# Tuning a minibinder against a glutathione S-transferase domain protein

Target sequence: MNTIVHITTRTDWQAAQRAGEYQHPSLTTDGYIHCSLPTEGQLLMVANAYFAGQPDLVLLVMDRQRLTAPVQDEEFENSGLFFPHVYGSINAAAVLQVLDFLPQADGSFTLPTALSGTHNTAEQEKHPLPRTLVP

Starting binder sequence: MSAKEERRRELRRIFEEALEEVVRIARDRGLSYRELADLALEILRRRGVGSDRVYRLFAAAIAWAYREYYRRFRQ

This is the structural model for those sequences.
């Protein structure tokens, strides 16, 4: 399974559906769109770090093989964590599913039920974090 | 060993030390997820090693790890 996810607003996704492609300001500032694996160790880490308490978010659940832009797994700022980066617009046909992604009352996020069976546990064990967190 | 590998090991050590400090400060205090993340972020910022983006990512990871570890092995 080559599933990757991107967090965005419902409004931005609706505009992308009409245009046939999704763009994000990070294409200009960083050269790519930030994505993650659909896992607690990537998706939730990003969501809780940068999106806490934000309403009206959706997850773009994508097939990596359907993206027309290049995708590279790259290390985030020497962290030892490798995230999928999409070097261009996301074509709408690559998006398999769009999930509501709402915070809990305390502002944190949990993994949607639709994604609980899709992550790769072995890849989580390869990352330097959080090895000390697994019994 | 390369300079990148040394940097990764340093960041991992800093993450682990920050987690240990969060455990010491937060045990038996019933802190929320957000309170744990804020505590972790403060501890990481004192180190001055990474960018704010890295600090915020690590702080979220520490809060998640504390909640998972503490719930499972609570005394």
């Amino acid at each position: 399974m080559n599933t990757i996810v991107h967090i965005t607003t419902r409004t931005d996704w609706q505009a992308a559906q009409r245009a046939g492609e999704y763009q994000h300001p990070s294409l200009t500032t960083d050269g790519y769109i930030h994505c993650s694996l659909p896992t607690e160790g990537q998706l939730l880490m990003v969501a809780n770090a940068y999106f806490a308490g934000q309403p009206d978010l959706v997850l773009l659940v994508m097939d990596r093989q359907r993206l027309t832009a290049p995708v590279q797994d790259e290390e985030f700022e020497n962290s030892g964590l490798f995230f999928p980066h999409v070097y261009g617009s996301i074509n709408a046909a690559a998006v398999l599913q769009v999930l509501d992604f709402l915070p809990q009352a305390d502002g944190s996020f949990t993994l949607p039920t639709a994604l609980s069976g899709t992550h790769n546990t072995a890849e989580q064990e390869k990352h330097p974090l959080p090895r000390t967190l697994v019994p | 060993m390369s300079a990148k590998e040394e940097r990764r090991r340093e960041l991992r050590r800093i993450f682990e030390e920050a987690l240990e400090e969060v455990v010491r400060i937060a045990r038996d205090r019933g802190l929320s997820y957000r309170e744990l993340a804020d505590l972790a972020l403060e501890i990481l910022r004192r180190r001055g090693v990474g960018s704010d983006r890295v600090y915020r990512l690590f702080a979220a990871a520490i809060a998640w790890a504390y909640r998972e570890y503490y719930r499972r092995f609570r005394q």

The target was a glutathione S-transferase domain protein, and the binder had 75 residues in three helices. The site centered on a hydrophobic patch formed by target M45, V46, Y50, F76 and F83. Around it lay the target's E77 to L81 loop, an edge made of N48, A52, D106 and S108, and a C-terminal stretch from L129 to L133. Binder helix 3 covered the patch, with the other two helices reaching its borders.

Changes in binding reflect how a computer model judged each variant's interface, so structures and outcomes alike were predicted, not measured. Each round was compared with the parent, meaning the best design up to that point.

## The central patch and its borders

Round 1 changed L to K at position 57, and computed binding went down sharply. From the middle of helix 3, the leucine had nestled among target M45, V46, Y50, F76 and F83. With lysine there, the binder could not be placed reliably. The likely reason was the cost of burying a charge among hydrophobic side chains.

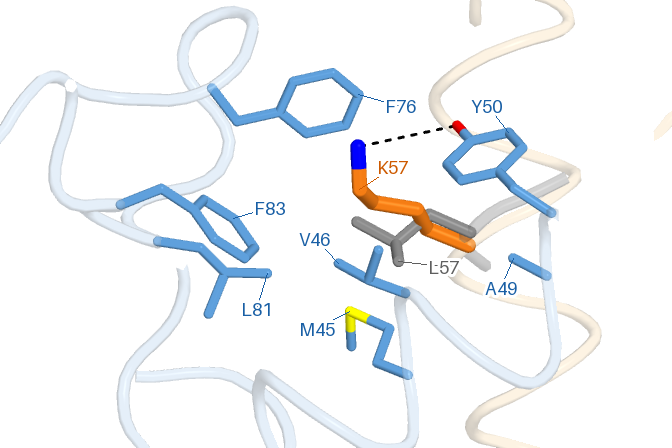
L to K at position 57 among target M45, V46, Y50, F76 and F83, with the old side chain gray, the new one orange and target residues blue. The close-ups each come from a single predicted structure, whose polar contacts are dashed; the discussion ignores those that don't recur across predictions.

Round 2, R to E at position 56, was predicted to be harmless. The arginine on helix 3 had rested against target Y50, whereas glutamate only grazed target A49 and Y50. Binder W64 also picked up a contact with target L44. Tolerance of a charge reversal suggested that the arginine contributed little, but with nothing gained, the parent stayed.

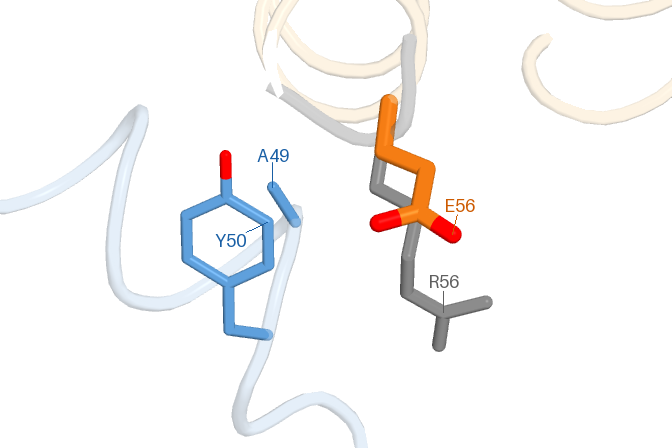
R to E at position 56, beside target A49 and Y50.

In round 3, F to E at position 15 sent computed binding far down. The phenylalanine on helix 1 had leaned on target L129, and the variant had no dependable docked arrangement. An acid may have been unwelcome beside this largely nonpolar stretch, although one mutation could not separate adding a charge from removing a ring.

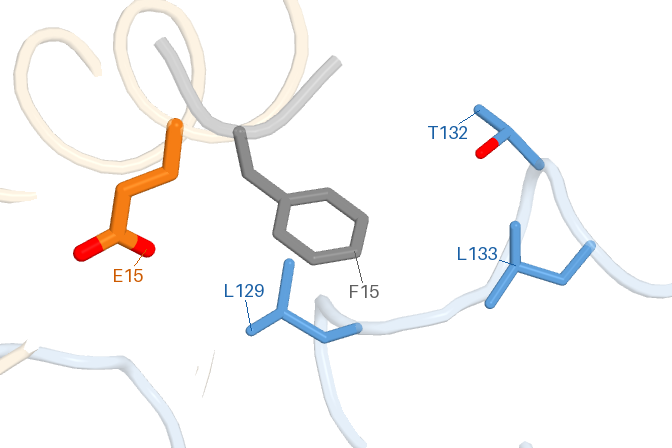
F to E at position 15, overlaid on the parent's pose near target L129, T132 and L133.

Mutating R to F at position 53 in round 4 was predicted to be very harmful. Near the start of helix 3, this residue had made a backbone hydrogen bond to target Y50, lain against target F76 and formed a salt bridge with target E77. The variant's placement was uncertain. Phenylalanine probably lacked the charge and flexibility to serve both an aromatic and an acidic neighbor.

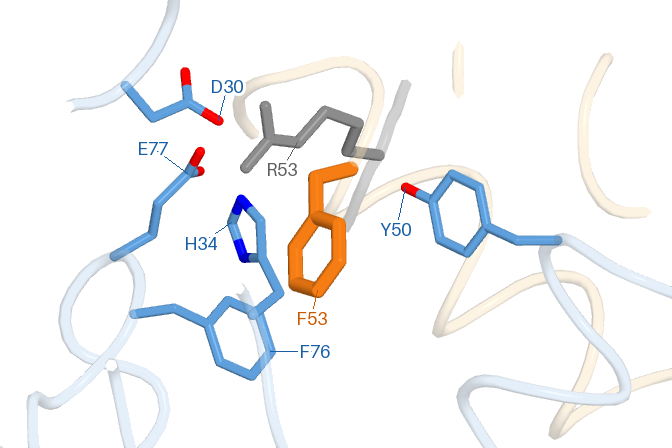
R to F at position 53, with target D30, H34, Y50, F76 and E77.

## The flanks of the site

Round 5 changed A to E at position 65, and computed binding went up. The alanine on helix 3 had no lasting partner, and glutamate only brushed target R131, but the binder shifted on the site. Binder R56 gained a hydrogen bond to the backbone of target A49, binder R53 settled against target E77, and binder V54 traded target E77 for S79. Binder L11 eased away from target N78.

Attraction to target R131 may have encouraged the shift, though so faint a contact left the cause open. This variant became the parent.

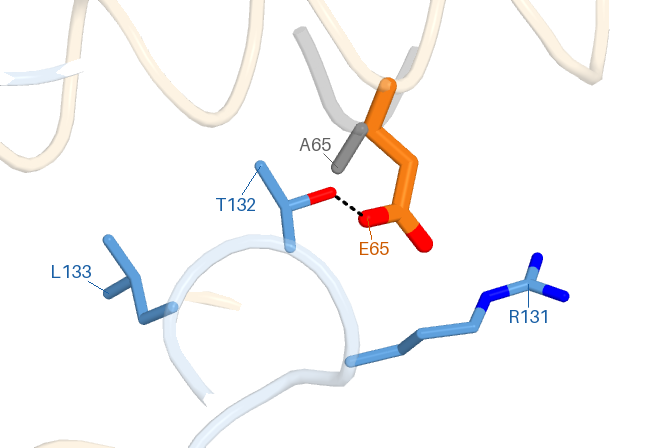
A to E at position 65, near target R131, T132 and L133.

Round 6 combined F to Y at position 15 with R to M at position 34, and the pair was predicted to be helpful. Tyrosine lay against target P130 and L133, as phenylalanine had in the parent. On helix 2, the arginine had skimmed target A52, D106 and G107, while methionine made firmer contact with target A52.

A nonpolar chain plausibly suited that alanine, but neither mutation was tested alone. Both were carried forward in the new parent.

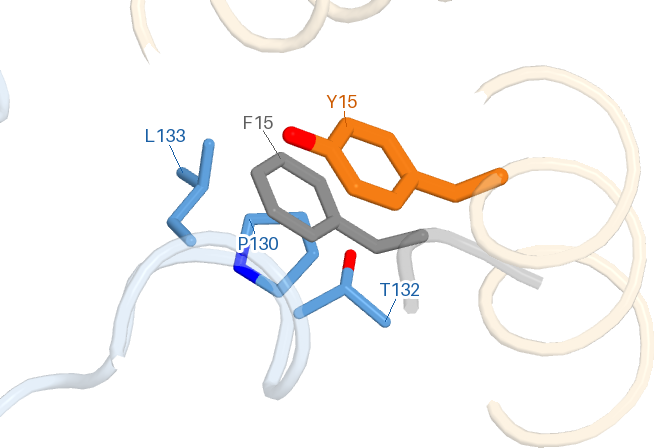
F to Y at position 15, beside target P130, T132 and L133.

With Y to W at position 15 and Y to W at position 33 in round 7, computed binding went down. Binder W15 lost touch with target P130 and L133. On helix 2, binder W33 stayed against target N48 and S108 and reached A52, but gave up tyrosine's hydrogen bond to target N48. The bond from binder R56 to target A49 also disappeared. Either larger ring could have been responsible, and neither was kept.

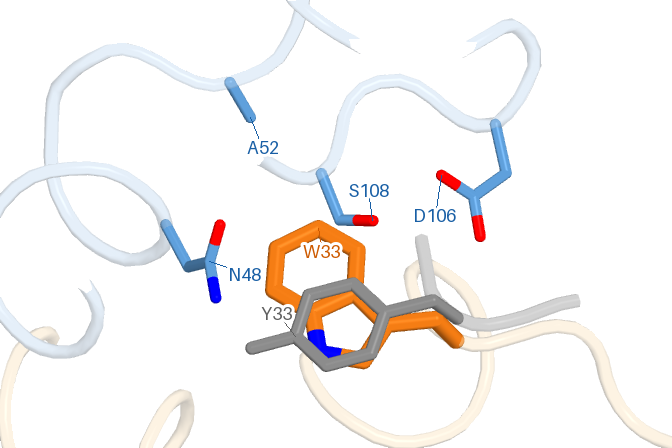
Y to W at position 33, among target N48, A52, D106 and S108.

Round 8 paired L to K at position 11 with F to I at position 58, and computed binding dropped steeply. On helix 1, lysine met target N78 more closely than leucine had, while position 58 on helix 3 held no consistent contact in either design. Elsewhere, binder R8 lost its salt bridge to target E75, binder Y15 left target L133, and binder R56 lost its hydrogen bond. Changing two hydrophobic residues may have disturbed the packing between the binder's own helices.

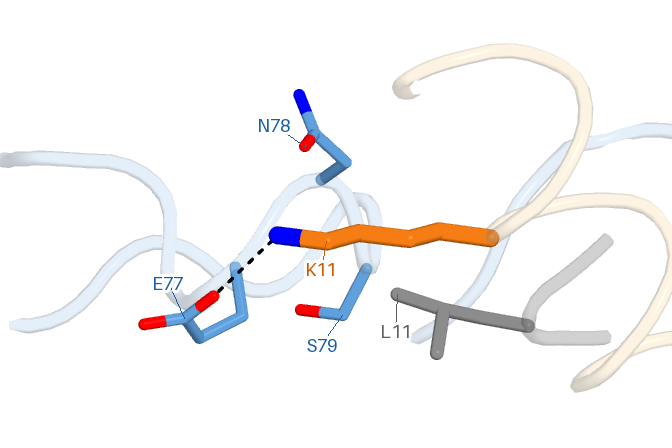
L to K at position 11, next to target E77, N78 and S79.

Changing E to R at position 6 in round 9 left computed binding about level. Neither side chain engaged the target from this spot early in helix 1, which probably explained why its charge mattered so little. The parent was retained.

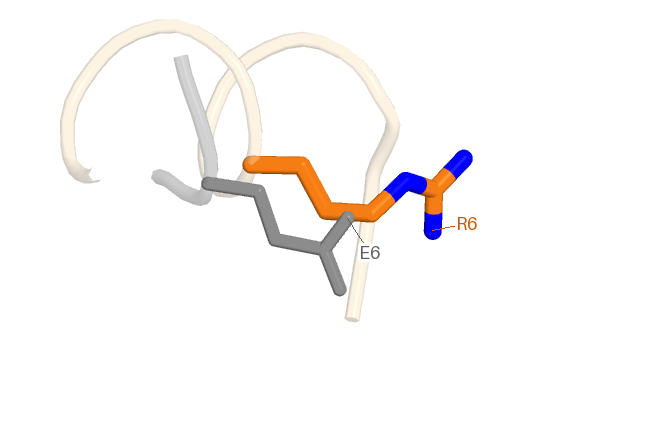
E to R at position 6, with no target residue close enough to draw.

In round 10, R to V at position 12 and E to S at position 65 were together predicted to be harmful. The arginine on helix 1 had no regular partner, and valine scarcely reached target P128. Serine formed a hydrogen bond to the backbone of target R131, where this parent's glutamate had only grazed target V134. Other contacts appeared too, including a salt bridge from binder R53 to target D30. These gains did not explain the decline, and the pair was dropped.

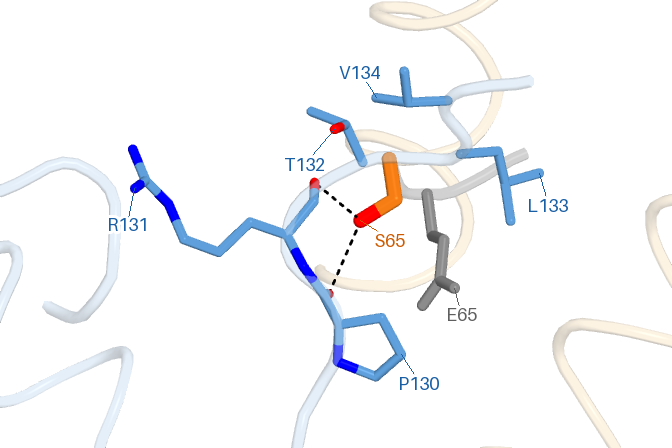
E to S at position 65, along target P130 to V134.

Computed binding went down in round 11, which changed Y to H at position 15. Histidine did not maintain tyrosine's contacts with target P130 and L133, although binder R53 and V54 gained contacts with target E77 and S79, respectively. The more polar ring may have been a poor neighbor for proline and leucine, so the cost need not have come from losing tyrosine itself.

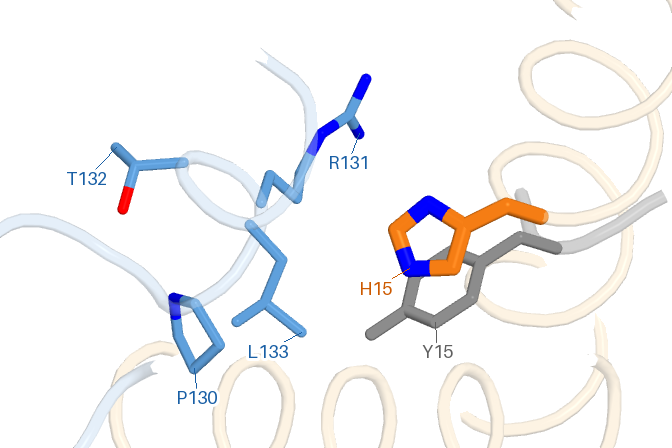
Y to H at position 15, near target P130 to L133.

Round 12, R to K at position 56, made little difference to computed binding. Lysine still lay against target Y50 but lacked the hydrogen bond to the backbone of target A49, and binder Y15 slipped off target L133. In keeping with round 2, the arginine appeared replaceable, though it remained in the parent.

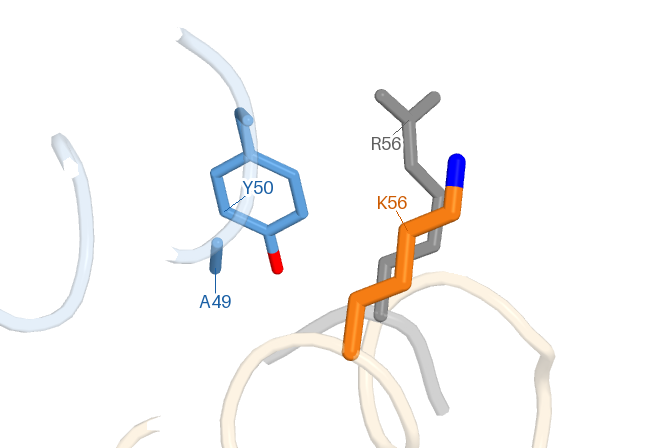
R to K at position 56, beside target A49 and Y50.

Round 13 introduced R to A at position 12 and Y to R at position 69, a combination predicted to be harmless. Alanine gained a contact with target L133 that arginine had lacked, while binder Y15 lost its own, so the two effects may have canceled. Position 69, late in helix 3, had no stable partner before or after. Neither mutation was adopted.

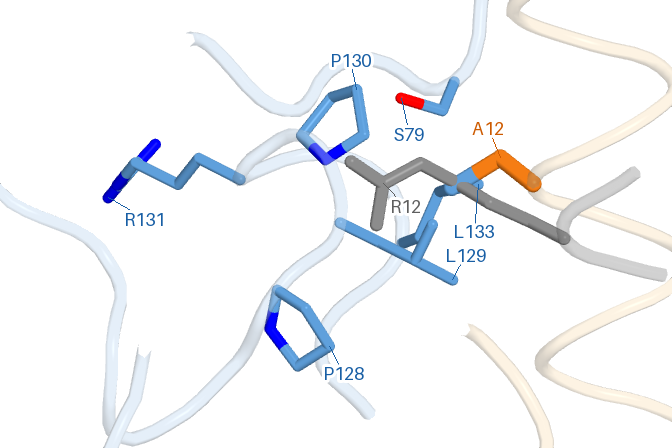
R to A at position 12, with target S79, P128 to R131, and L133.

## The face of helix 3 and its neighbors

Round 14 changed V to K at position 54 and was predicted to be strongly harmful. The valine on helix 3 had fitted against target F76 and E77. Lysine kept both contacts and added a salt bridge to target E77, but binder Y33 lost its hydrogen bond to target N48. The new ion pair probably could not repay the cost of fitting a long, charged chain into a snug space beside an aromatic ring.

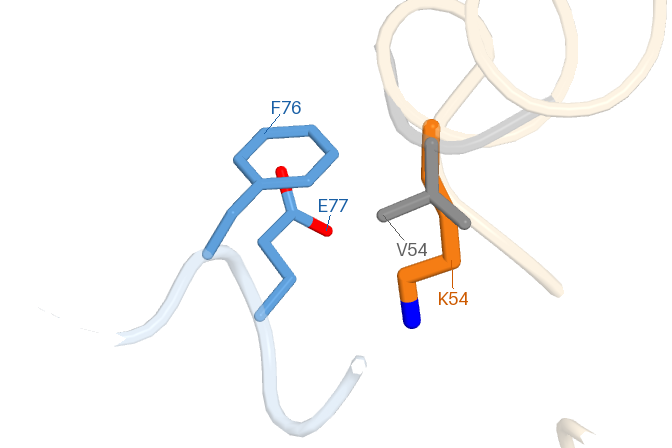
V to K at position 54, against target F76 and E77.

After Y to G at position 15 in round 15, computed binding was essentially unchanged, and the parent stayed. Contacts with target P130 and L133 vanished, as did the hydrogen bond from binder R56, while binder W64 reached target L44. The ring thus seemed dispensable in this parent. By inference, glutamate and histidine had done their predicted harm more through what they introduced than what they removed.

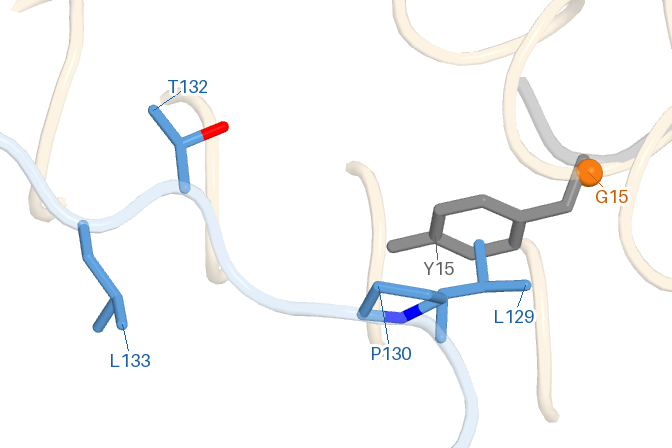
Y to G at position 15, near target L129, P130, T132 and L133.

Round 16 changed A to M at position 61, and computed binding rose. The alanine, one helical turn from binder L57, had touched only target M45. Methionine kept that contact and extended to target L81 and L129, although binder Y15 let go of target L133. Its flexible, nonpolar chain appeared to fill hydrophobic space that a methyl group could not reach. The variant became the parent.

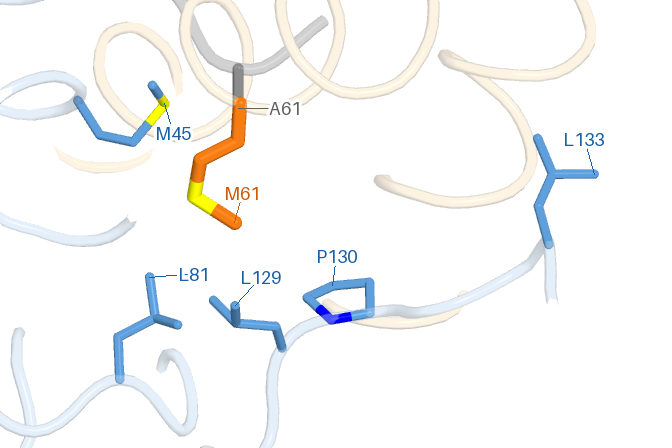
A to M at position 61, among target M45, L81, L129, P130 and L133.

In round 17, R to S at position 8 was predicted to be harmless. The arginine on helix 1 had formed a salt bridge with target E75 and rested on target G80. Serine instead made a hydrogen bond to the backbone of target N78. One polar contact may have stood in for another, and the parent kept its arginine.

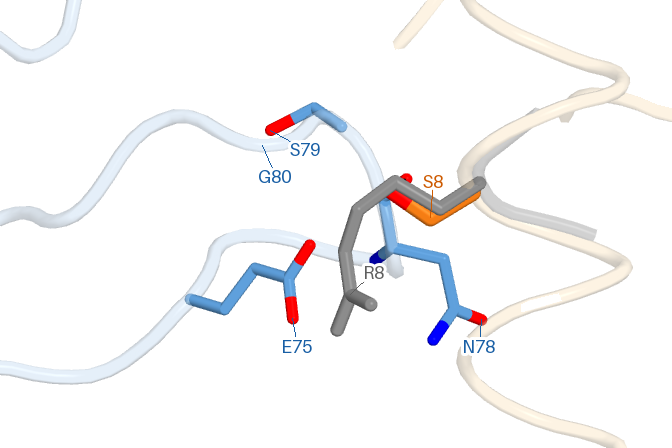
R to S at position 8, with target E75, N78, S79 and G80.

Round 18 joined Y to G at position 15 with M to G at position 34, and computed binding fell a long way. Binder G15 lost tyrosine's contact with target P130 and hardly reached target L129. Binder G34 gave up methionine's contacts with target A52, D106 and S108, and binder V54 parted from target E77.

Since glycine at position 15 had been tolerated in an earlier parent, position 34 was the likelier cause. Glycine also destabilizes helices, however, and two together may have cost more than either alone.

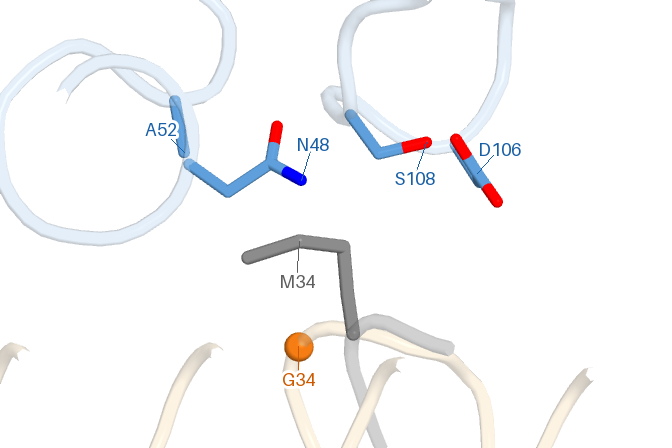
M to G at position 34, near target N48, A52, D106 and S108.

## The interface as a whole

The best design was the variant from round 16, with predicted binding far above that of the start. It carried F to Y at position 15, R to M at position 34, A to M at position 61 and A to E at position 65.

Final binder sequence: MSAKEERRRELRRIYEEALEEVVRIARDRGLSYMELADLALEILRRRGVGSDRVYRLFAAMIAWEYREYYRRFRQ

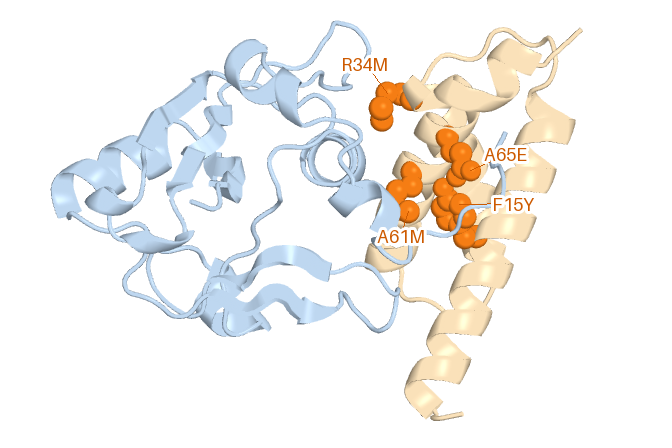
The final complex, with the target pale blue, the binder pale orange and side chains that differ from the start as orange spheres.

Above all, the predictions favored a hydrophobic face on binder helix 3: leucine at position 57 in the central patch, a compact valine at 54 against target F76, and methionine at 61 reaching target M45, L81 and L129. Beside that face, they preferred arginine to phenylalanine at binder position 53 and glutamate to alanine at 65. On helix 2 they favored tyrosine at 33, hydrogen bonded to target N48, and methionine at 34 against target A52, although that evidence came only from paired mutations.

Binder positions 6, 8 and 56 tolerated the replacements tried, and position 15 accepted tyrosine or, as a lone mutation, glycine. The predictions argued against lysine at 54 or 57, glutamate or histidine at 15, and glycines at both 15 and 34. They also disfavored tryptophans at both 15 and 33, and lysine at 11 together with isoleucine at 58. Overall, they favored filling the target's hydrophobic center with nonpolar side chains and keeping charges at its rim.